Client: Which surface does my nanobody cover on this Roseomonas DUF465 domain-containing protein?

Target: MSRQLKTEKACDWLAALDRRHAHLEATLREALACSLPGSERLNQIKSEKLRVKDQIASLNLYLRGKPISGSEPSAQC

Starting nanobody: QVQLQESGGGLVQAGGSLRLSCAASGRTFSNAEMGWFRQAPGTEREFVAAIDWSSGSSYYADSVKGRFTISIDKAKNTVYLQMNSLKPEDTAVYYCAALIFLPGGPPDDYWGQGTQVTVSS

Backbone model:
Amino acid sequence: MSRQLKTEKACDWLAALDRRHAHLEATLREALACSLPGSERLNQIKSEKLRVKDQIASLNLYLRGKPISGSEPSAQC
Amino acid sequence: QVQLQESGGGLVQAGGSLRLSCAASGRTFSNAEMGWFRQAPGTEREFVAAIDWSSGSSYYADSVKGRFTISIDKAKNTVYLQMNSLKPEDTAVYYCAALIFLPGGPPDDYWGQGTQVTVSS
């Protein structure tokens, strides 16, 4: 397998994580309207949102860390 | 090094059920997302479901939510996809995938060879 194929599949993961983060943002907005402050549900949503944000940041670093051919930046999806 | 092996694909009638398995070998996971993608002929690869190995939190594509369930067995290093109420539109090659987050470095991704699921009417 070439590095290009692995990079394309890492971009598939990034797209999935981006959608997951957006879903968690929407879920948090709904939960804030319906839940008491500091509830276990709110804390679980916030914790998962932070974890997914950290995963997205880590994967973006992975894509930027790929070898760059010549002067072309190739780390973006 | 991690190797992923899918199993459980096949032919099933619409409305039926099928369970896919993905066995991971090579090392124990601690910080990973594991999940499933699928690709039908002439389409782009599509996210299906994923589960966070440490927390057990799962996420589904809208097209499968309520019909598919992802789960893990940490003792066997295996992830499962239970597919219920199958439709012809679910016909695709299903790929198991892992995204492993390593200390001090970028994450690493691993993919299986794929297993064919065919849903007939």

Consultant: It covers a helical face, where the target's Trp13, Leu17, Leu59 and Tyr62 lie among charged residues such as Lys6, Asp12, Arg20 and Glu48. Numbering is sequential along each chain, with no antibody scheme. All structures and binding effects here are computed, not measured, and may be mistaken.

Client: Take S55D with A97L. The binder's Ser55, in CDR2, grazes target Arg51, and its Ala97, in CDR3, rests on target Trp13.

Consultant: This mutant is inferior to the starting design by the score and has no reliable pose. Leucine may crowd the tryptophan, but either substitution could be responsible.

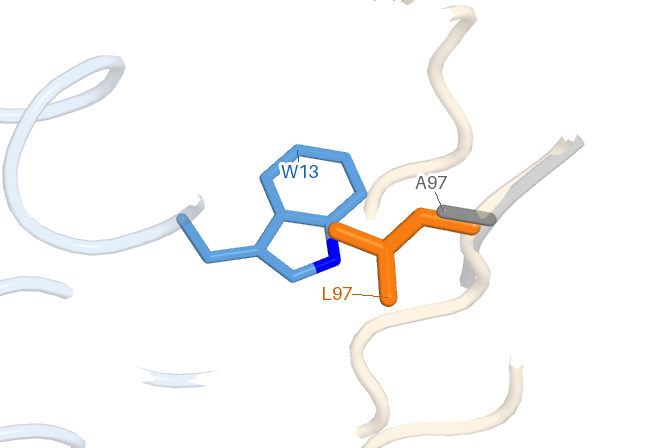
A97L laid onto the parent's pose near Trp13, with the old side chain gray, the new one orange and target residues blue. The close-ups each come from a single predicted structure, whose polar contacts are dashed; some don't hold up in repeat predictions, and the text doesn't count them.

Client: What about Y59D? That CDR2 tyrosine lies against the target's Arg19, Arg20 and His23.

Consultant: Predicted affinity is lower. Aspartate keeps only the Arg19 contact, and binder Trp111 loses target Trp13. A negative charge seems a poor replacement for a broad ring lying along the arginines.

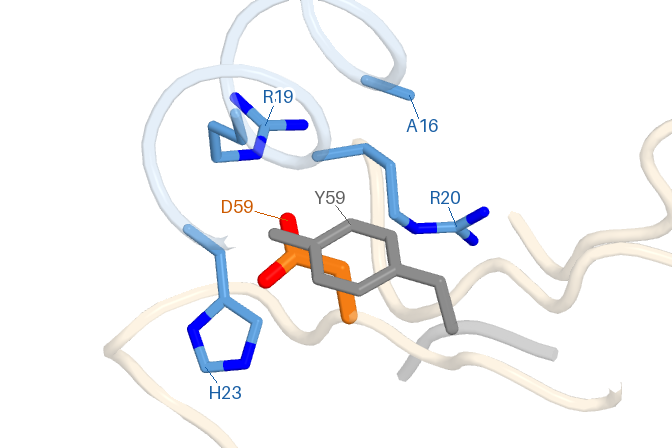
Y59D with target Ala16, Arg19, Arg20 and His23.

Client: And A50D, where the CDR2 alanine touches target Trp13?

Consultant: The score is about level, so the starting design remains the parent. Aspartate keeps that contact and forms a salt bridge with target Arg20. The cost of shedding water from the charge may cancel the benefit.

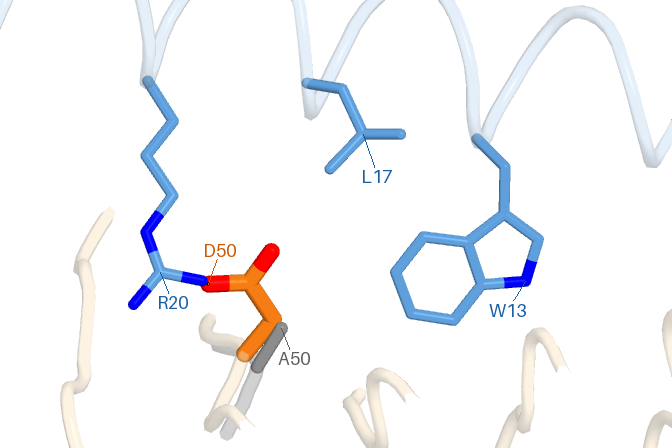
A50D with target Trp13, Leu17 and Arg20.

Client: In CDR1, Glu33 sits against the target's Trp13 and Leu17 and pairs with its Arg20. What does E33L do?

Consultant: It brings a predicted gain and becomes the parent. Leucine gives up the salt bridge, keeps both hydrophobic contacts and reaches target Gln55, which also gains a hydrogen bond from binder Asp52. This greasy patch probably prefers an uncharged neighbor.

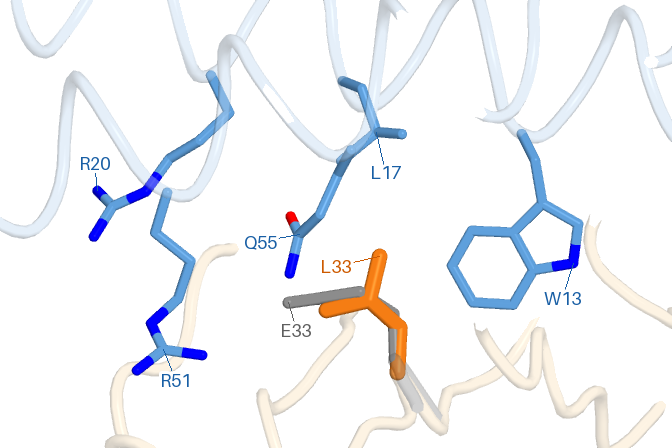
E33L with target Trp13, Leu17, Arg20, Arg51 and Gln55.

Client: How does L99P fare? The CDR3 leucine contacts both Trp13 and Leu59 of the target.

Consultant: The predicted loss is large, and the mutant cannot be placed with confidence. Proline likely removes the side chain spanning those residues while restricting the loop's backbone.

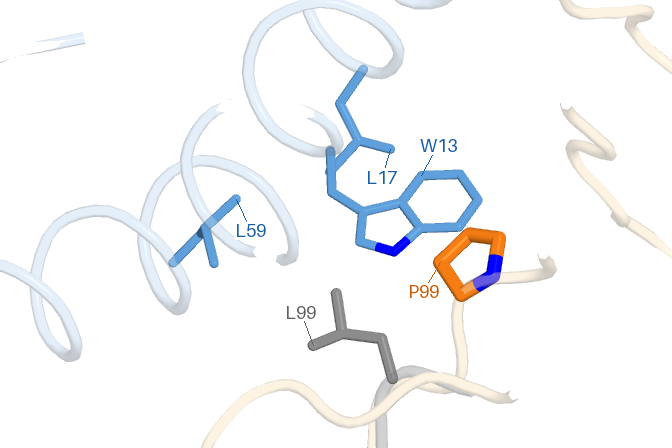
L99P with target Trp13, Leu17 and Leu59.

Client: Consider A97I with F101H, both in CDR3. Ala97 meets target Trp13, while Phe101 covers target Gln55 and Ser58.

Consultant: By the score this is far inferior to the parent, with no dependable pose. Isoleucine could crowd the tryptophan, or the more polar histidine could pack less well. Both mutants that enlarge position 97 lose ground, though neither isolates it.

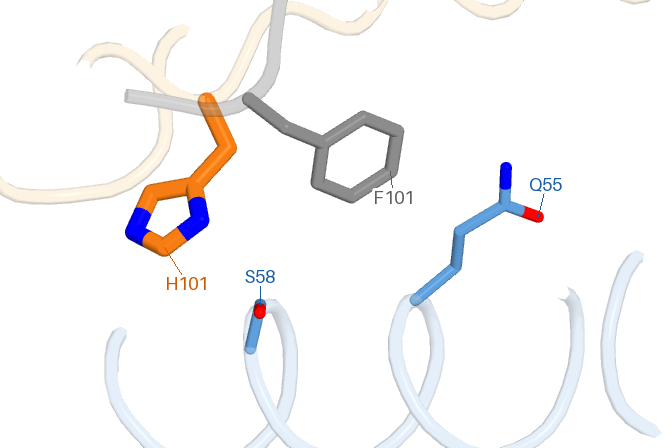
F101H laid onto the parent's pose, with target Gln55 and Ser58.

Client: Ala98 in CDR3 only brushes target Trp13. What happens with A98P?

Consultant: Predicted affinity is much lower, and the binding geometry is uncertain. So light a contact hardly explains that. Proline lacks a backbone NH and may distort the base of the loop.

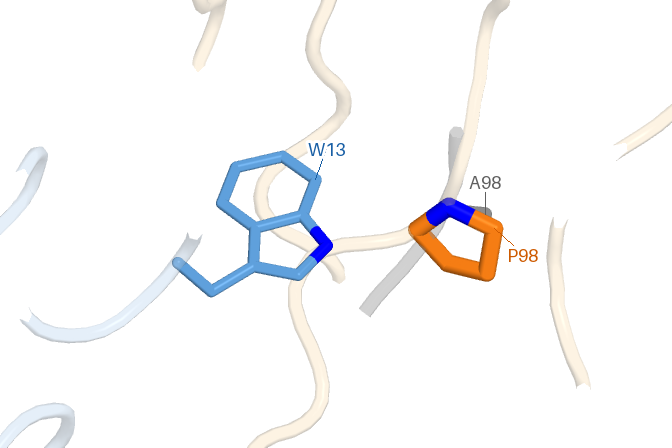
A98P laid onto the parent's pose, with target Trp13.

Client: What of Y59S with P107N? Binder Tyr59 now leans on target Arg20, and CDR3's Pro107 on the target's Ser58, Leu59 and Tyr62.

Consultant: Together they give a large predicted loss and no trustworthy pose. Removing the ring would fit the Y59D result, but asparagine may also sit poorly beside hydrophobic residues. Their shares cannot be separated.

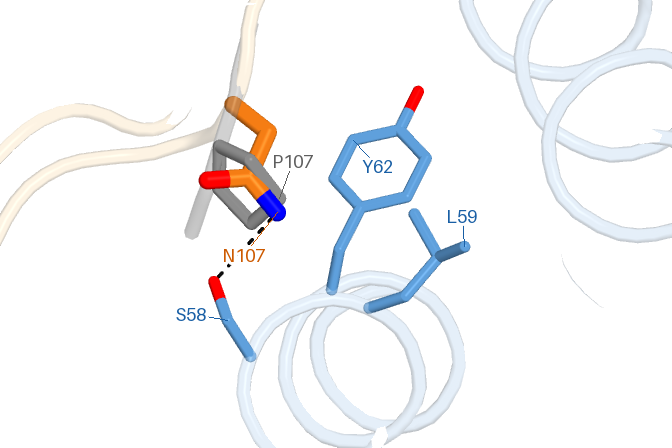
P107N with target Ser58, Leu59 and Tyr62.

Client: Suppose G35A accompanies P106F. Gly35 in CDR1 just reaches target Trp13, and Pro106 in CDR3 lies on target Tyr62.

Consultant: The parent is superior by the score. Alanine presses against Trp13 and phenylalanine keeps Tyr62, but binder Ala50 loses Trp13, and framework Arg45 comes near the like charge of target Lys9. Either added bulk could be shifting the fit.

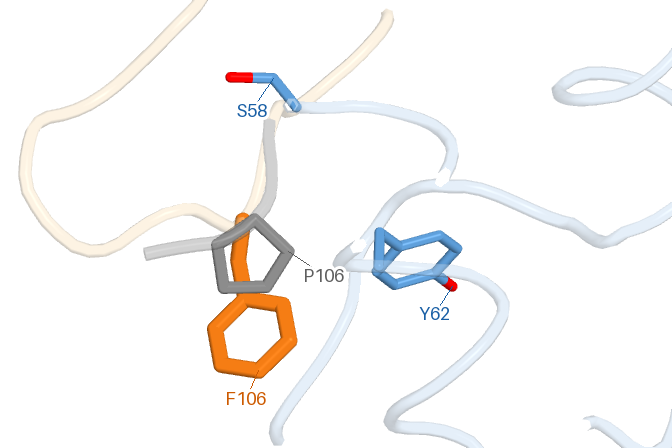
P106F with target Ser58 and Tyr62.

Client: And G35A with P107I, changing that same glycine and the proline on the target's Ser58, Leu59 and Tyr62?

Consultant: Predicted affinity drops below the parent's. Isoleucine keeps those contacts and adds target Leu5, yet binder Leu99 loses target Leu59. As in the other G35A mutant, binder Ala50 parts from target Trp13. The new methyl may displace the tryptophan, although G35A never appears alone.

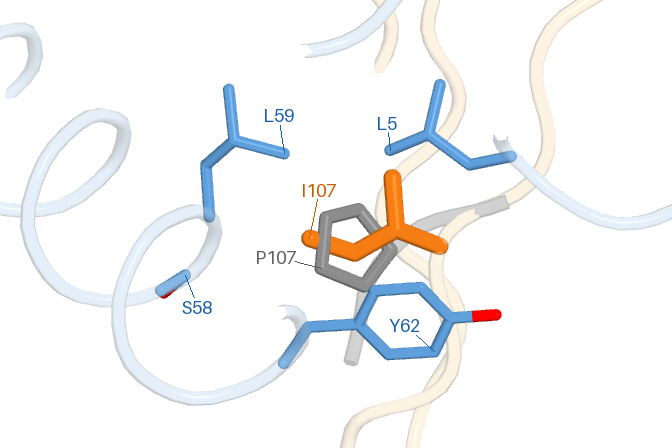
P107I with target Leu5, Ser58, Leu59 and Tyr62.

Client: Binder Leu33 touches the target's Trp13, Leu17 and Gln55. How does L33Y compare?

Consultant: Predicted affinity is essentially unchanged, so leucine stays. Tyrosine retains that packing and hydrogen-bonds to Gln55, while binder Asp52 and Ser57 lose their bonds to target Gln55 and Glu48. The ring fits, but the exchanges seem to balance.

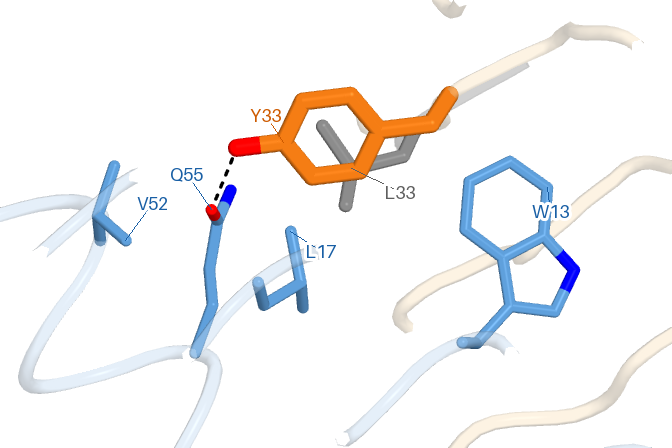
L33Y with target Trp13, Leu17, Val52 and Gln55.

Client: What about P107G, removing the binder's ring from target Ser58, Leu59 and Tyr62?

Consultant: There is no clear predicted gain or loss, and the parent stands. Glycine scarcely reaches Tyr62, while binder Asp108 gains a salt bridge to target Lys6. Either that compensates, or the proline's packing contributes little.

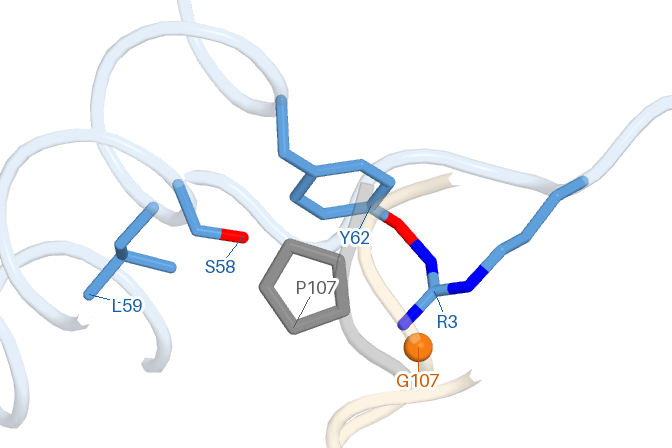
P107G with target Arg3, Ser58, Leu59 and Tyr62.

Client: Take L33Q with P107L. The binder's leucine contacts target Trp13, Leu17 and Gln55, and its proline target Ser58, Leu59 and Tyr62.

Consultant: This mutant is superior by the score, and both substitutions carry forward. Each new residue keeps the old contacts. Glutamine adds a hydrogen bond to target Gln55, as does binder Asn31. An uncharged amide plausibly suits this border between greasy and polar surface, but tyrosine also bonds to Gln55 without a gain, and Leu107 may deserve the credit.

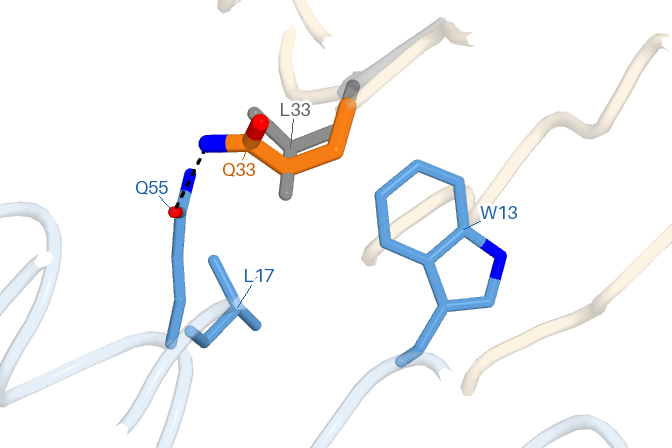
L33Q with target Trp13, Leu17 and Gln55.

Client: Ser57 in CDR2 nestles against target Glu48 and hydrogen-bonds to it. What does S57Y give?

Consultant: It gives a predicted loss. Tyrosine still touches Glu48, but without the hydrogen bond. Its ring may be too bulky for this polar spot.

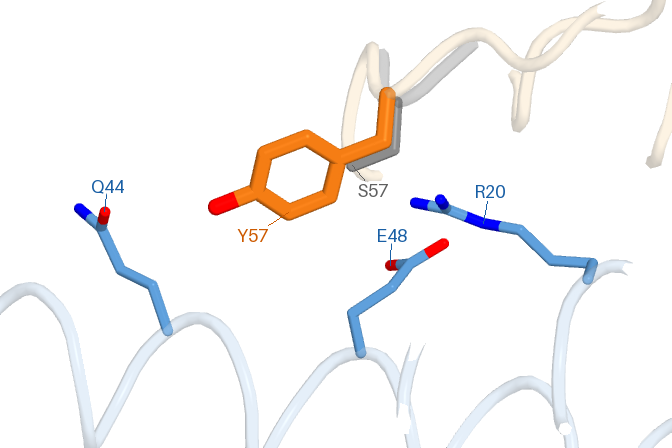
S57Y with target Arg20, Gln44 and Glu48.

Client: And D109M? In the parent, that CDR3 aspartate lies against target Lys6.

Consultant: Predicted affinity is higher, making this the new parent. Methionine contacts the target's Lys6, Lys9, Ala10 and Tyr62, and binder Pro106 picks up target Ser58 and Leu61. Lysines have long hydrocarbon stems, so a flexible nonpolar chain probably suits this patch better than a short acid.

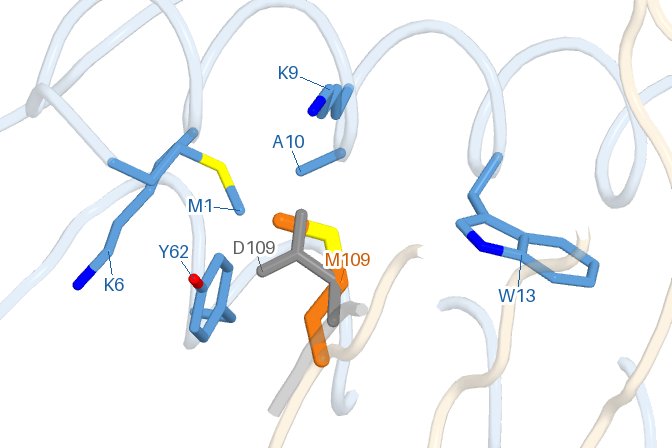
D109M with target Met1, Lys6, Lys9, Ala10, Trp13 and Tyr62.

Client: Binder Ser57 now hydrogen-bonds to target Arg20 as well as Glu48. What about S57A?

Consultant: The score hardly moves, and serine is kept. Alanine loses both bonds but still touches Glu48. That suggests the bonds add little, and that tyrosine's drawback is its size.

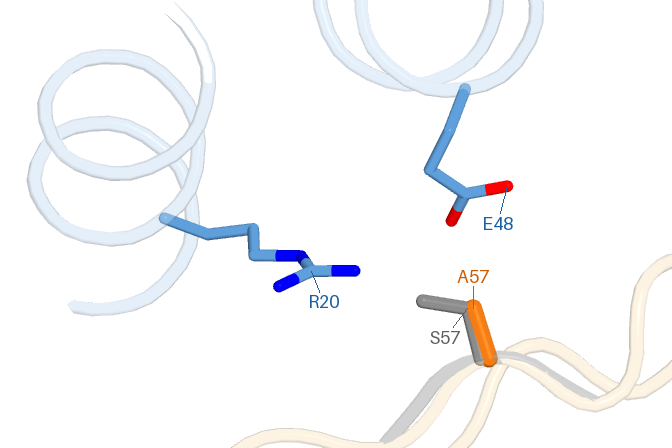
S57A with target Arg20 and Glu48.

Client: Which design comes out best overall?

Consultant: The one carrying E33Q, P107L and D109M relative to the start. Its predicted affinity is much higher, and its modelled interface is confident.

Final nanobody: QVQLQESGGGLVQAGGSLRLSCAASGRTFSNAQMGWFRQAPGTEREFVAAIDWSSGSSYYADSVKGRFTISIDKAKNTVYLQMNSLKPEDTAVYYCAALIFLPGGPLDMYWGQGTQVTVSS

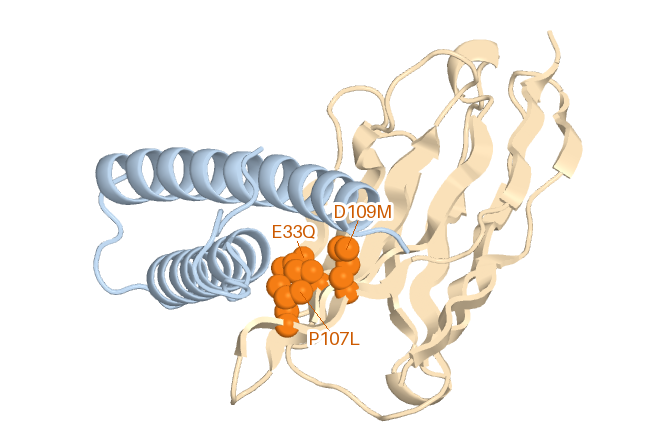
The whole final complex, with the target pale blue, the binder pale orange and side chains that differ from the start as orange spheres.

Client: So what does this target want from a binder?

Consultant: The predictions favor close packing around target Trp13, supplied by the binder's Gln33, Ala50, Ala97 and Leu99 and by framework Phe37 and Trp111, the last two never varied. Position 33 does best uncharged, and 109 with a flexible hydrophobic chain across the target's lysines and Tyr62. Binder Phe101, Pro106 and Leu107 cover the target's stretch from Gln55 to Tyr62, though 107 tolerates glycine. On the polar side, the predictions favor keeping the binder's Tyr59 against target Arg20 and a small residue at 57.

They disfavor proline at binder positions 98 and 99 and, less certainly, extra bulk at 35 and 97. Nor do they reward an added salt bridge for its own sake: both single substitutions with a predicted gain replace an acid with a hydrophobic side chain.